# Redesigning a minibinder against 5-carboxymethyl-2-hydroxymuconate Delta-isomerase

A methionine lies between arginines on a helix of 5-carboxymethyl-2-hydroxymuconate Delta-isomerase from Limnobacter, putting an oily side chain amid positive charge. This protein is our target, and the binder is a 63-residue miniprotein. All structures and binding outcomes here are computer predictions, not measurements.

Target sequence: MPQVTIQTSGNLRRLDPDWLMLQVNRTLLNSGLFVEADLKIRVLRCDEFRIGADQFDPAFHGFVAVTVAVLSGRDFTVRERLGQMVQRTVERCVQECAQSMQVQVTTEVVEIQPEMYFKTVLGGSSPA

Starting binder sequence: MTLEEFERAFPDGSGIGFFLLLEAEDPEQARSIAREKLKSGEINIDDLSGTEEEKAAFLRSLQ

Co-folded model of the target and the binder:
């Protein structure tokens, strides 16, 4: 942990997912709270999406929805600041590519109970 | 301190100093903490993640 999922509406053609992922992981690393190797992030491009029912033309409307999952046990203020840091970083990245579109950017921070989180590292280390 | 206060004091937008959001109550305390950690070697600017331009902007904000 942490694990970050970024879901984007499929119409954000100029959004560079590699650059976005790098900027968010830099933000999390610079918080001082995490080990770099634990930062796992993905962008999921939603080819099928809708905003609202009747009044949102996909030529002019998009979204970027971010979920930051952390293990439980951090104070509310720490989690609030993490969400604010990530939200601001994503806003900057999206602003650079949004042009004439209205893009809704949202960030949520969710907690995972440690007892329900399982991790194994597999693969080819030689014995010391 | 608030994210808005932080951004006014460290306007480069890089996030280089985000650890200060958690440690400091206001921008002047944030600058004091950062100066002390850099002087003592507790943090090294080369270990923070960002471009050289972003790191230089952060250091200028400490003056």
């Amino acid at each position: 942990m942490p694990q970050v999922t970024i879901q984007t509406s499929g119409n954000l053609r100029r959004l560079d997912p590699d650059w976005l992922m790098l900027q968010v992981n830099r933000t999390l690393l610079n918080s001082g709270l995490f080990v770099e190797a634990d930062l796992k992030i993905r962008v999921l491009r939603c080819d099928e999406f809708r905003i609202g029912a009747d009044q949102f033309d996909p030529a002019f409307h998009g979204f970027v929805a971010v979920t930051v999952a952390v293990l439980s046990g951090r104070d509310f203020t720490v989690r609030e600041r993490l969400g604010q840091m990530v939200q601001r970083t994503v806003e900057r990245c999206v602003q650079e590519c949004a042009q004439s579109m209205q893009v809704q950017v949202t960030t949520e921070v969710v907690e995972i109970q440690p007892e329900m989180y399982f991790k194994t590292v597999l693969g080819g280390s030689s014995p010391a | 301190m608030t994210l808005e206060e932080f951004e006014r004091a460290f306007p480069d937008g890089s996030g280089i100093g985000f650890f200060l959001l958690l440690e400091a109550e206001d921008p002047e305390q944030a600058r004091s903490i950062a100066r002390e950690k850099l002087k003592s070697g507790e943090i090294n600017i080369d270990d923070l993640s960002g471009t050289e331009e972003e790191k230089a902007a952060f250091l200028r904000s400490l003056q």

The methionine is target M85, and the binder's second helix lies across it. On that helix, F18 touches target T27 and M85, L21 touches target R81 and M85, and L22 touches target L33 and R81. From the binder's first helix, L3 meets target Q84 and E7 forms a salt bridge with target R88. Binder S49, in a loop, reaches target R26 and N30.

Each mutant is made from the best design so far and compared with it.

## 1. E23W

Binder E23, on the second helix, has no lasting contact with the target. This mutant replaces its acidic side chain with a large aromatic one.

Predicted affinity decreases sharply, and the mutant cannot be placed reliably on the target. No lost contact explains this. Removing a negative charge near an arginine-rich surface may matter, as may disturbing the binder's own structure. The starting design stays.

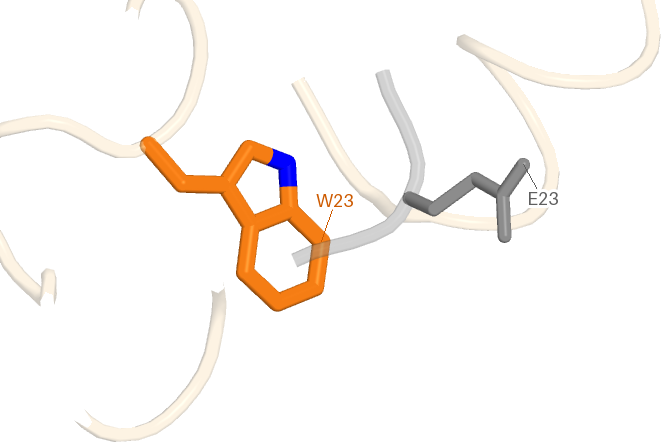
E23W laid onto the earlier design's pose, with the old side chain gray and the new one orange; target residues, blue in these close-ups, are too distant to be drawn here. Dashes in these pictures mark polar contacts in a single prediction; the text counts only contacts that most of the models share.

## 2. F18Y + G50Y

Binder F18 rests against target T27 and M85, while loop residue G50 only grazes target R26. Both become tyrosine, which adds a hydroxyl at one position and an entire side chain at the other.

The pair is computed to be unfavorable and is dropped. The binding arrangement becomes uncertain, leaving no new contacts to interpret. Glycine permits backbone shapes that tyrosine adopts poorly, so position 50 is a plausible cause, but this mutant cannot separate the replacements.

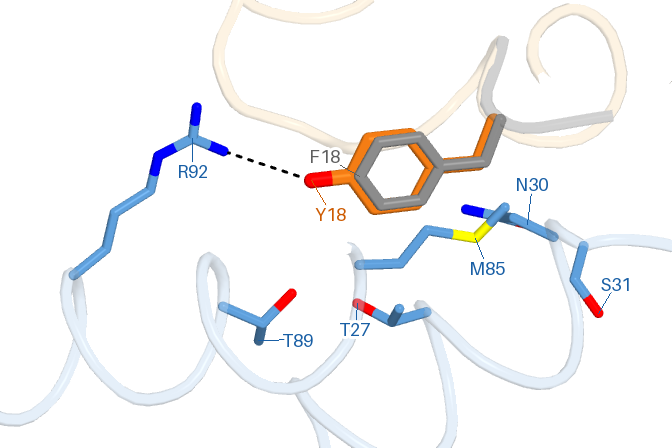
F18Y with target T27, N30, S31, M85, T89 and R92.

## 3. L22A

Binder L22 extends from the second helix to target L33 and R81. Alanine cuts it back to a methyl group.

Computed binding goes down steeply, with no dependable docked structure. The leucine probably fills space between target L33 and the hydrocarbon stem of R81, which alanine is too short to reach. Although arginine ends in a charge, its stem is a useful surface for nonpolar contact. L22 is retained.

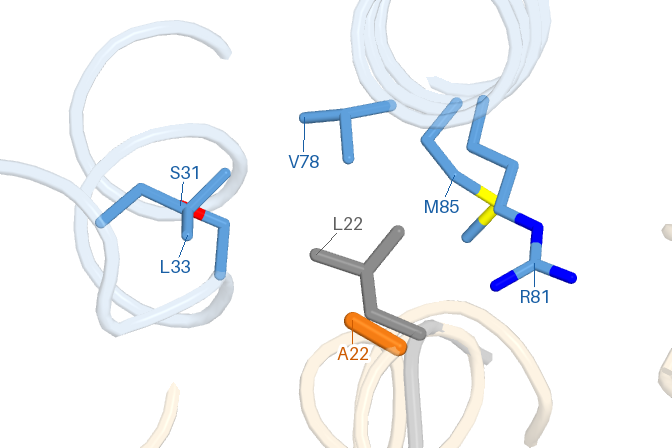
L22A with target S31, L33, V78, R81 and M85.

## 4. L22I + L48G

Binder L22, the neighbor of target L33 and R81, now becomes its isomer isoleucine. Loop residue L48, which brushes target N30, loses its side chain.

Together they are expected to hurt greatly, and the model settles on no clear binding mode. Isoleucine branches next to the backbone, so it may fit poorly where leucine fits well. Glycine could also loosen the loop. Either or both may be responsible, and neither is kept.

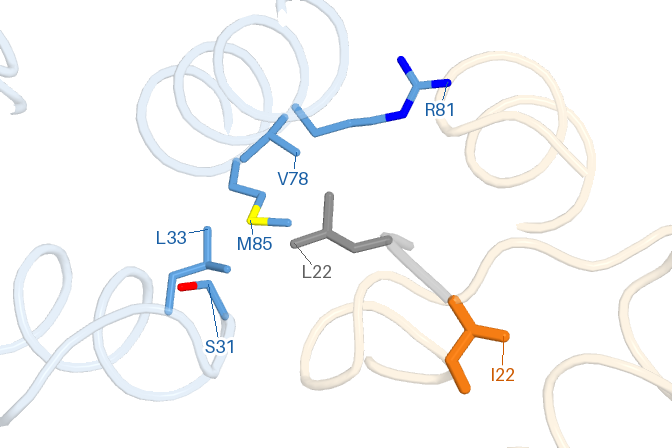
L22I laid onto the earlier design's pose, with target S31, L33, V78, R81 and M85.

## 5. F18Y + L22Y

This mutant places tyrosines one turn apart on the binder's second helix. They replace F18, against target T27 and M85, and L22, against target L33 and R81.

Predicted affinity is essentially unchanged. Y18 keeps the phenylalanine's partners. Y22 keeps the leucine's, adds target V78 and M85, and hydrogen bonds to the backbone of target V78 and L82.

Position 22 therefore seems to have room for a ring, but a longer set of contacts need not improve a prediction. Burying a hydroxyl means stripping away its water, which may cancel what the new bonds provide. The starting design remains the best so far.

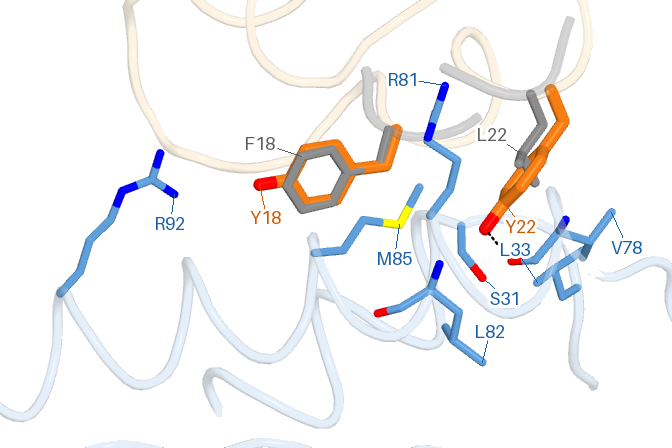
L22Y and F18Y with target S31, L33, V78, R81, L82, M85 and R92.

## 6. L21R + L22I

Binder L21 lies against target R81 and M85, and L22 against target L33 and R81. They become arginine and isoleucine, respectively.

The modelled interface deteriorates severely, and the binder's position becomes unreliable. An arginine at 21 would bring positive charge beside target R81 while giving up a nonpolar contact with M85. However, L22I also appears in mutant 4, which fares similarly, so the loss cannot be assigned to the arginine alone. Both leucines stay.

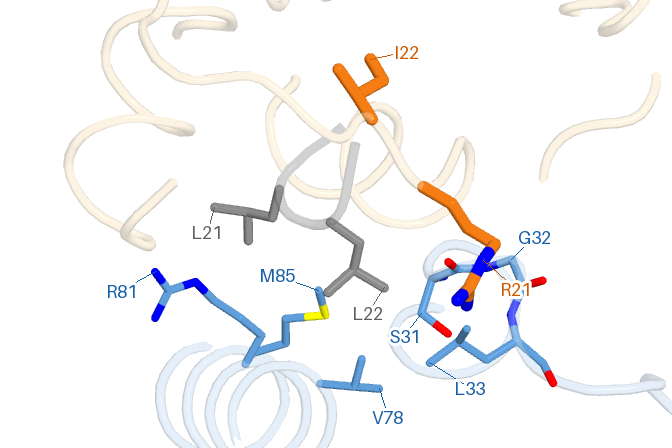
L21R and L22I laid onto the earlier design's pose, with target S31, G32, L33, V78, R81 and M85.

## 7. D47N + S49A

Both replacements fall in a binder loop. D47 has no persistent partner on the target. S49 touches and hydrogen bonds to target R26, and its backbone bonds to target N30.

Computed binding goes up, making this the best design so far. N47 still has no regular target contact. A49 loses the hydrogen bond to target R26 but keeps the close contact and the backbone bond to N30. Elsewhere, binder F6 now meets target M85.

The serine hydroxyl appears dispensable, perhaps because water serves an exposed arginine just as well. The gain may reflect a small shift in how the binder sits, and the credit belongs to the pair. Both replacements carry forward.

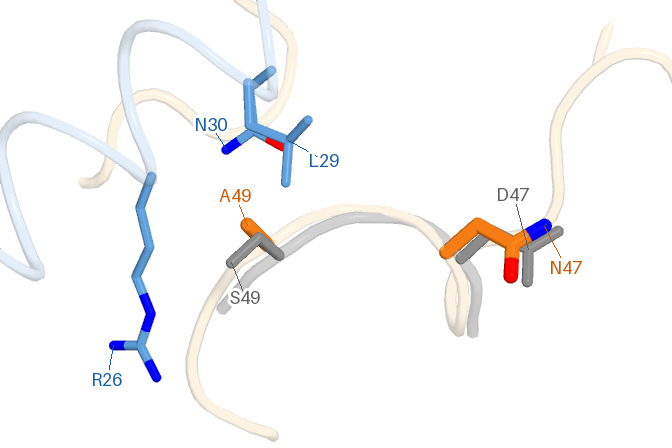
S49A and D47N with target R26, L29 and N30.

## 8. E23W

Tryptophan again replaces binder E23, this time alongside N47 and A49. The glutamate still makes no sustained contact with the target.

The replacement is computed to be strongly unfavorable, and no trustworthy complex emerges. The contacts again offer no explanation, but the repeat suggests that a position outside the interface is not necessarily free to change. E23 is kept.

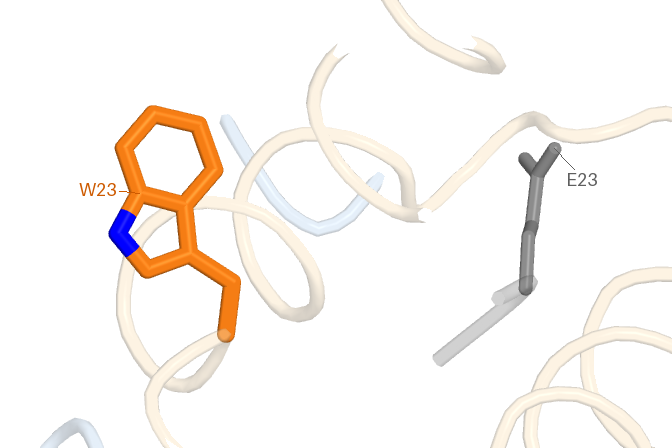
E23W laid onto the earlier design's pose, with no target residue near enough to be drawn.

## 9. G50S

Binder G50, at the fringe of target R26, receives a small polar side chain.

Predicted affinity falls a long way, and the docking becomes uncertain. With so little contact to lose, a backbone effect is a reasonable inference: the loop may need glycine's flexibility or lack of bulk to present A49. That would also fit mutant 2, where tyrosine occupies this position. G50 stays.

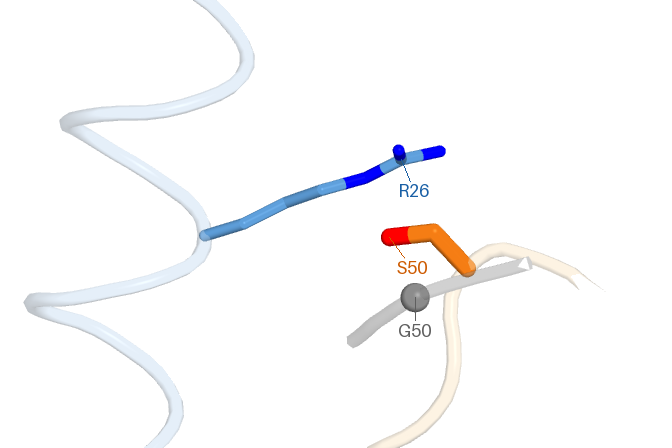
G50S laid onto the earlier design's pose, with target R26.

## 10. F18Y + L21F

In the best design so far, binder F18 touches target T27, N30, S31, R81, L82 and M85, while L21 touches target R81 and M85. This mutant adds a hydroxyl to the former and makes the latter aromatic.

The modelled interface improves, and both replacements are adopted. Y18 has a narrower footprint, on target T27 and M85, and hydrogen bonds to target R92. F21 spreads over target R81, Q84 and M85, with a backbone hydrogen bond to R81.

Nearby contacts shift too. Binder E7 gains a salt bridge to target R92, binder L22 reaches M85, and binder A24 forms a backbone bond to R81. Binder M1 loses its bond to R81, and binder F6 leaves M85.

A flat ring at 21 plausibly covers the methionine and neighboring side-chain stems better than leucine does. Earlier mutants containing F18Y show no gain, which points toward L21F without isolating it.

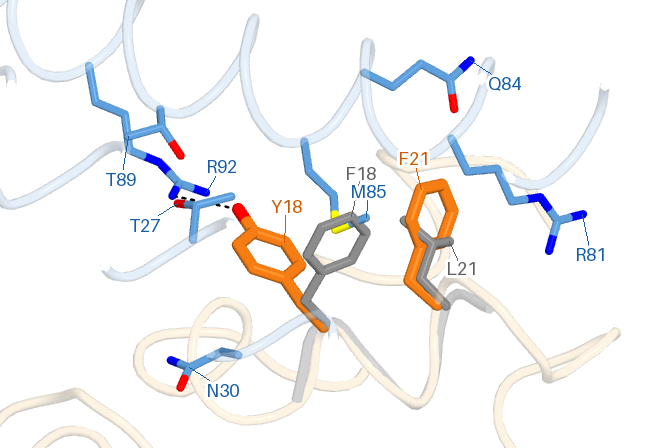
F18Y and L21F with target T27, N30, R81, Q84, M85, T89 and R92.

## 11. F19L

Binder F19, on the second helix, shares a backbone-to-backbone hydrogen bond with target N30. Leucine keeps the position nonpolar but removes the ring.

The change is expected to hurt badly, and the binder no longer has a well-defined place on the target. Leucine has the same backbone groups, so the bond alone cannot explain this. The ring may support the binder's fold or hold the helix where that bond can form. F19 remains.

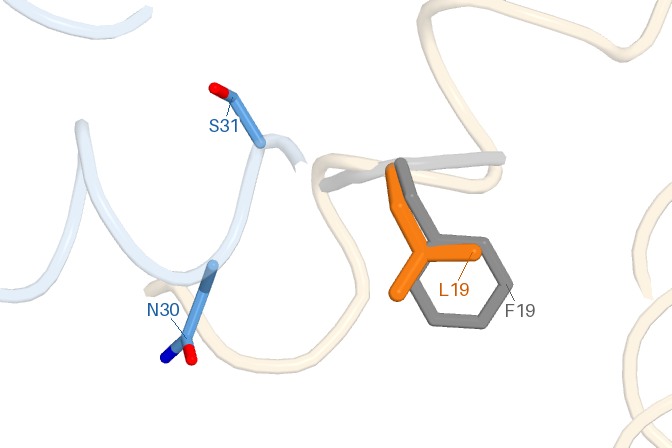
F19L with target N30 and S31.

## 12. M1V

The binder's first residue now makes only glancing contact with target R81. Valine shortens it and adds a branch near the backbone.

Computed binding drops substantially, without a reliable bound structure. So slight a contact does not account for so large an effect, and the cause is unclear. M1 is retained.

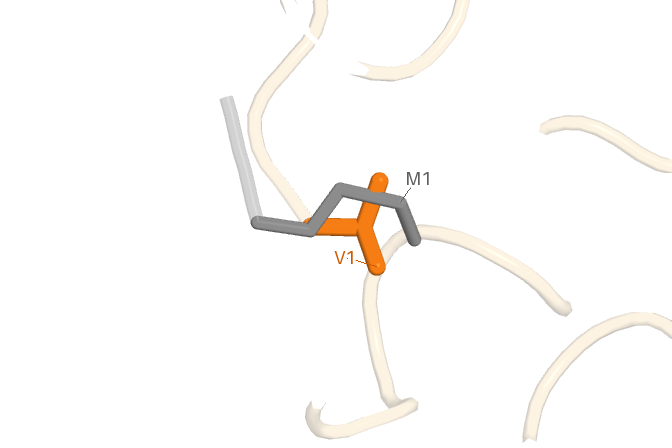
M1V laid onto the earlier design's pose, with no target residue within drawing range.

## 13. E7K

Binder E7, on the first helix, lies against target R88 and forms salt bridges with R88 and R92. Lysine reverses its charge.

Predicted affinity decreases markedly. Here the complex is still interpretable: K7 touches target R88, but the salt bridges are gone and two positive groups sit close together. Replacing attraction with repulsion is the likely cause, so the glutamate stays.

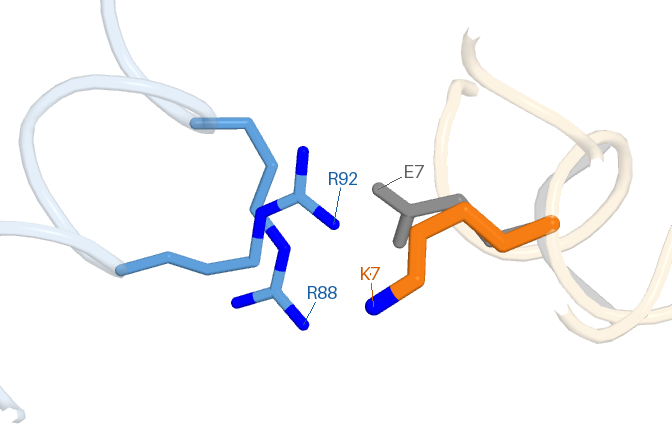
E7K with target R88 and R92.

## 14. G15P

Binder G15, near the start of the second helix, hydrogen bonds through its backbone to target N30. Proline exchanges the most flexible residue for the most constrained.

This replacement is computed to be favorable and joins the best design so far. P15 keeps the bond to target N30 and adds no contacts, so the benefit probably comes from within the binder. Proline disrupts the middle of a helix but often suits its first turn, where it may hold the backbone in the shape needed for binding.

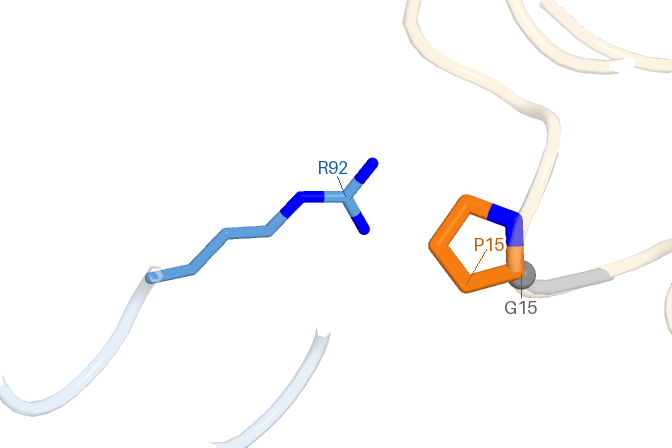
G15P with target R92.

## 15. Y18V

Binder Y18 now contacts target T27, N30 and M85. Valine removes both the ring and its hydroxyl.

Predicted affinity increases, and V18 is carried forward. It retains those partners and adds target S31. Binder S14 gains a hydrogen bond to target R92, binder F19 reaches target S31, and binder L22 trades target M85 for L82.

A compact side chain may let the helix settle more snugly against the target. Position 18 accommodates aromatic rings but does not appear to need one.

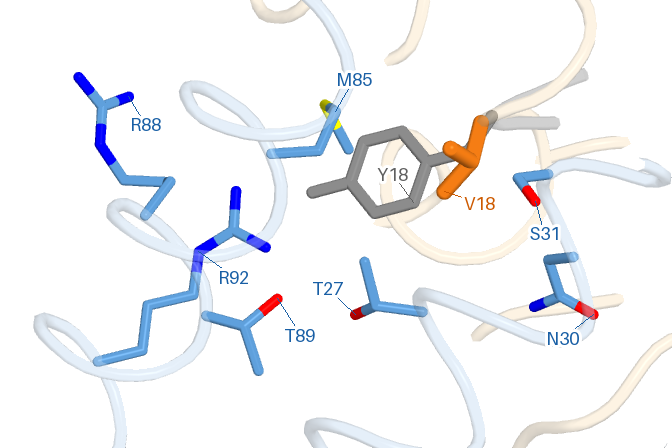
Y18V with target T27, N30, S31, M85, R88, T89 and R92.

## 16. F21E

Binder F21 covers target R81, Q84 and M85 and bonds to R81 through its backbone. Glutamate substitutes a negative charge for the ring.

The modelled interface deteriorates drastically, leaving the binder's placement in doubt. Although glutamate could pair with target R81, it would be a poor cover for M85. Position 21 seems to need nonpolar surface more than a complementary charge, consistent with the leucine, phenylalanine and arginine mutants alike. F21 stays.

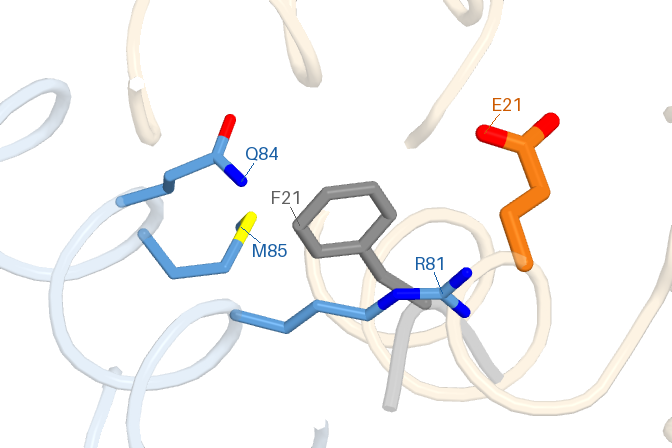
F21E laid onto the earlier design's pose, with target R81, Q84 and M85.

## The resulting design

The overall best is mutant 15, which differs from the start by G15P + F18V + L21F + D47N + S49A. Its computed binding is far better than the starting design's, and its interface is predicted with confidence.

Final binder sequence: MTLEEFERAFPDGSPIGVFLFLEAEDPEQARSIAREKLKSGEINIDNLAGTEEEKAAFLRSLQ

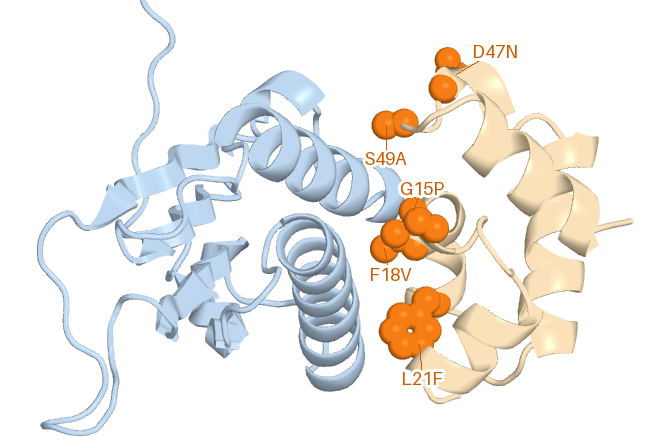
The final complex, with the target pale blue, the binder pale orange and the side chains that differ from the start as orange spheres.

## What this target wants from a binder

The predictions favor a nonpolar helix face over target M85 and its neighbors. Binder position 18 does best with a compact valine near target T27, N30 and S31. Position 21 suits phenylalanine across target R81, Q84 and M85. Position 22 suits leucine, long enough to reach target L33 and L82, with tyrosine apparently tolerated. Binder L3 and F6 extend this cover from the first helix.

At the edge, the predictions favor acidic side chains facing the arginines: binder E7 pairs with target R88 and R92, and binder E4 also pairs with R88. Backbone hydrogen bonds join binder P15, F19 and A49 to target N30, and binder F21 and A24 to target R81. Proline at 15, phenylalanine at 19 and glycine at 50 probably help maintain this geometry.

The predictions argue against positive charge at binder position 7, charged side chains at 21, and shortening 22 to alanine. Isoleucine at 22 is suspect, though never tested alone. They also favor keeping binder M1 and E23, whose replacements are computed to be costly despite little or no contact with the target.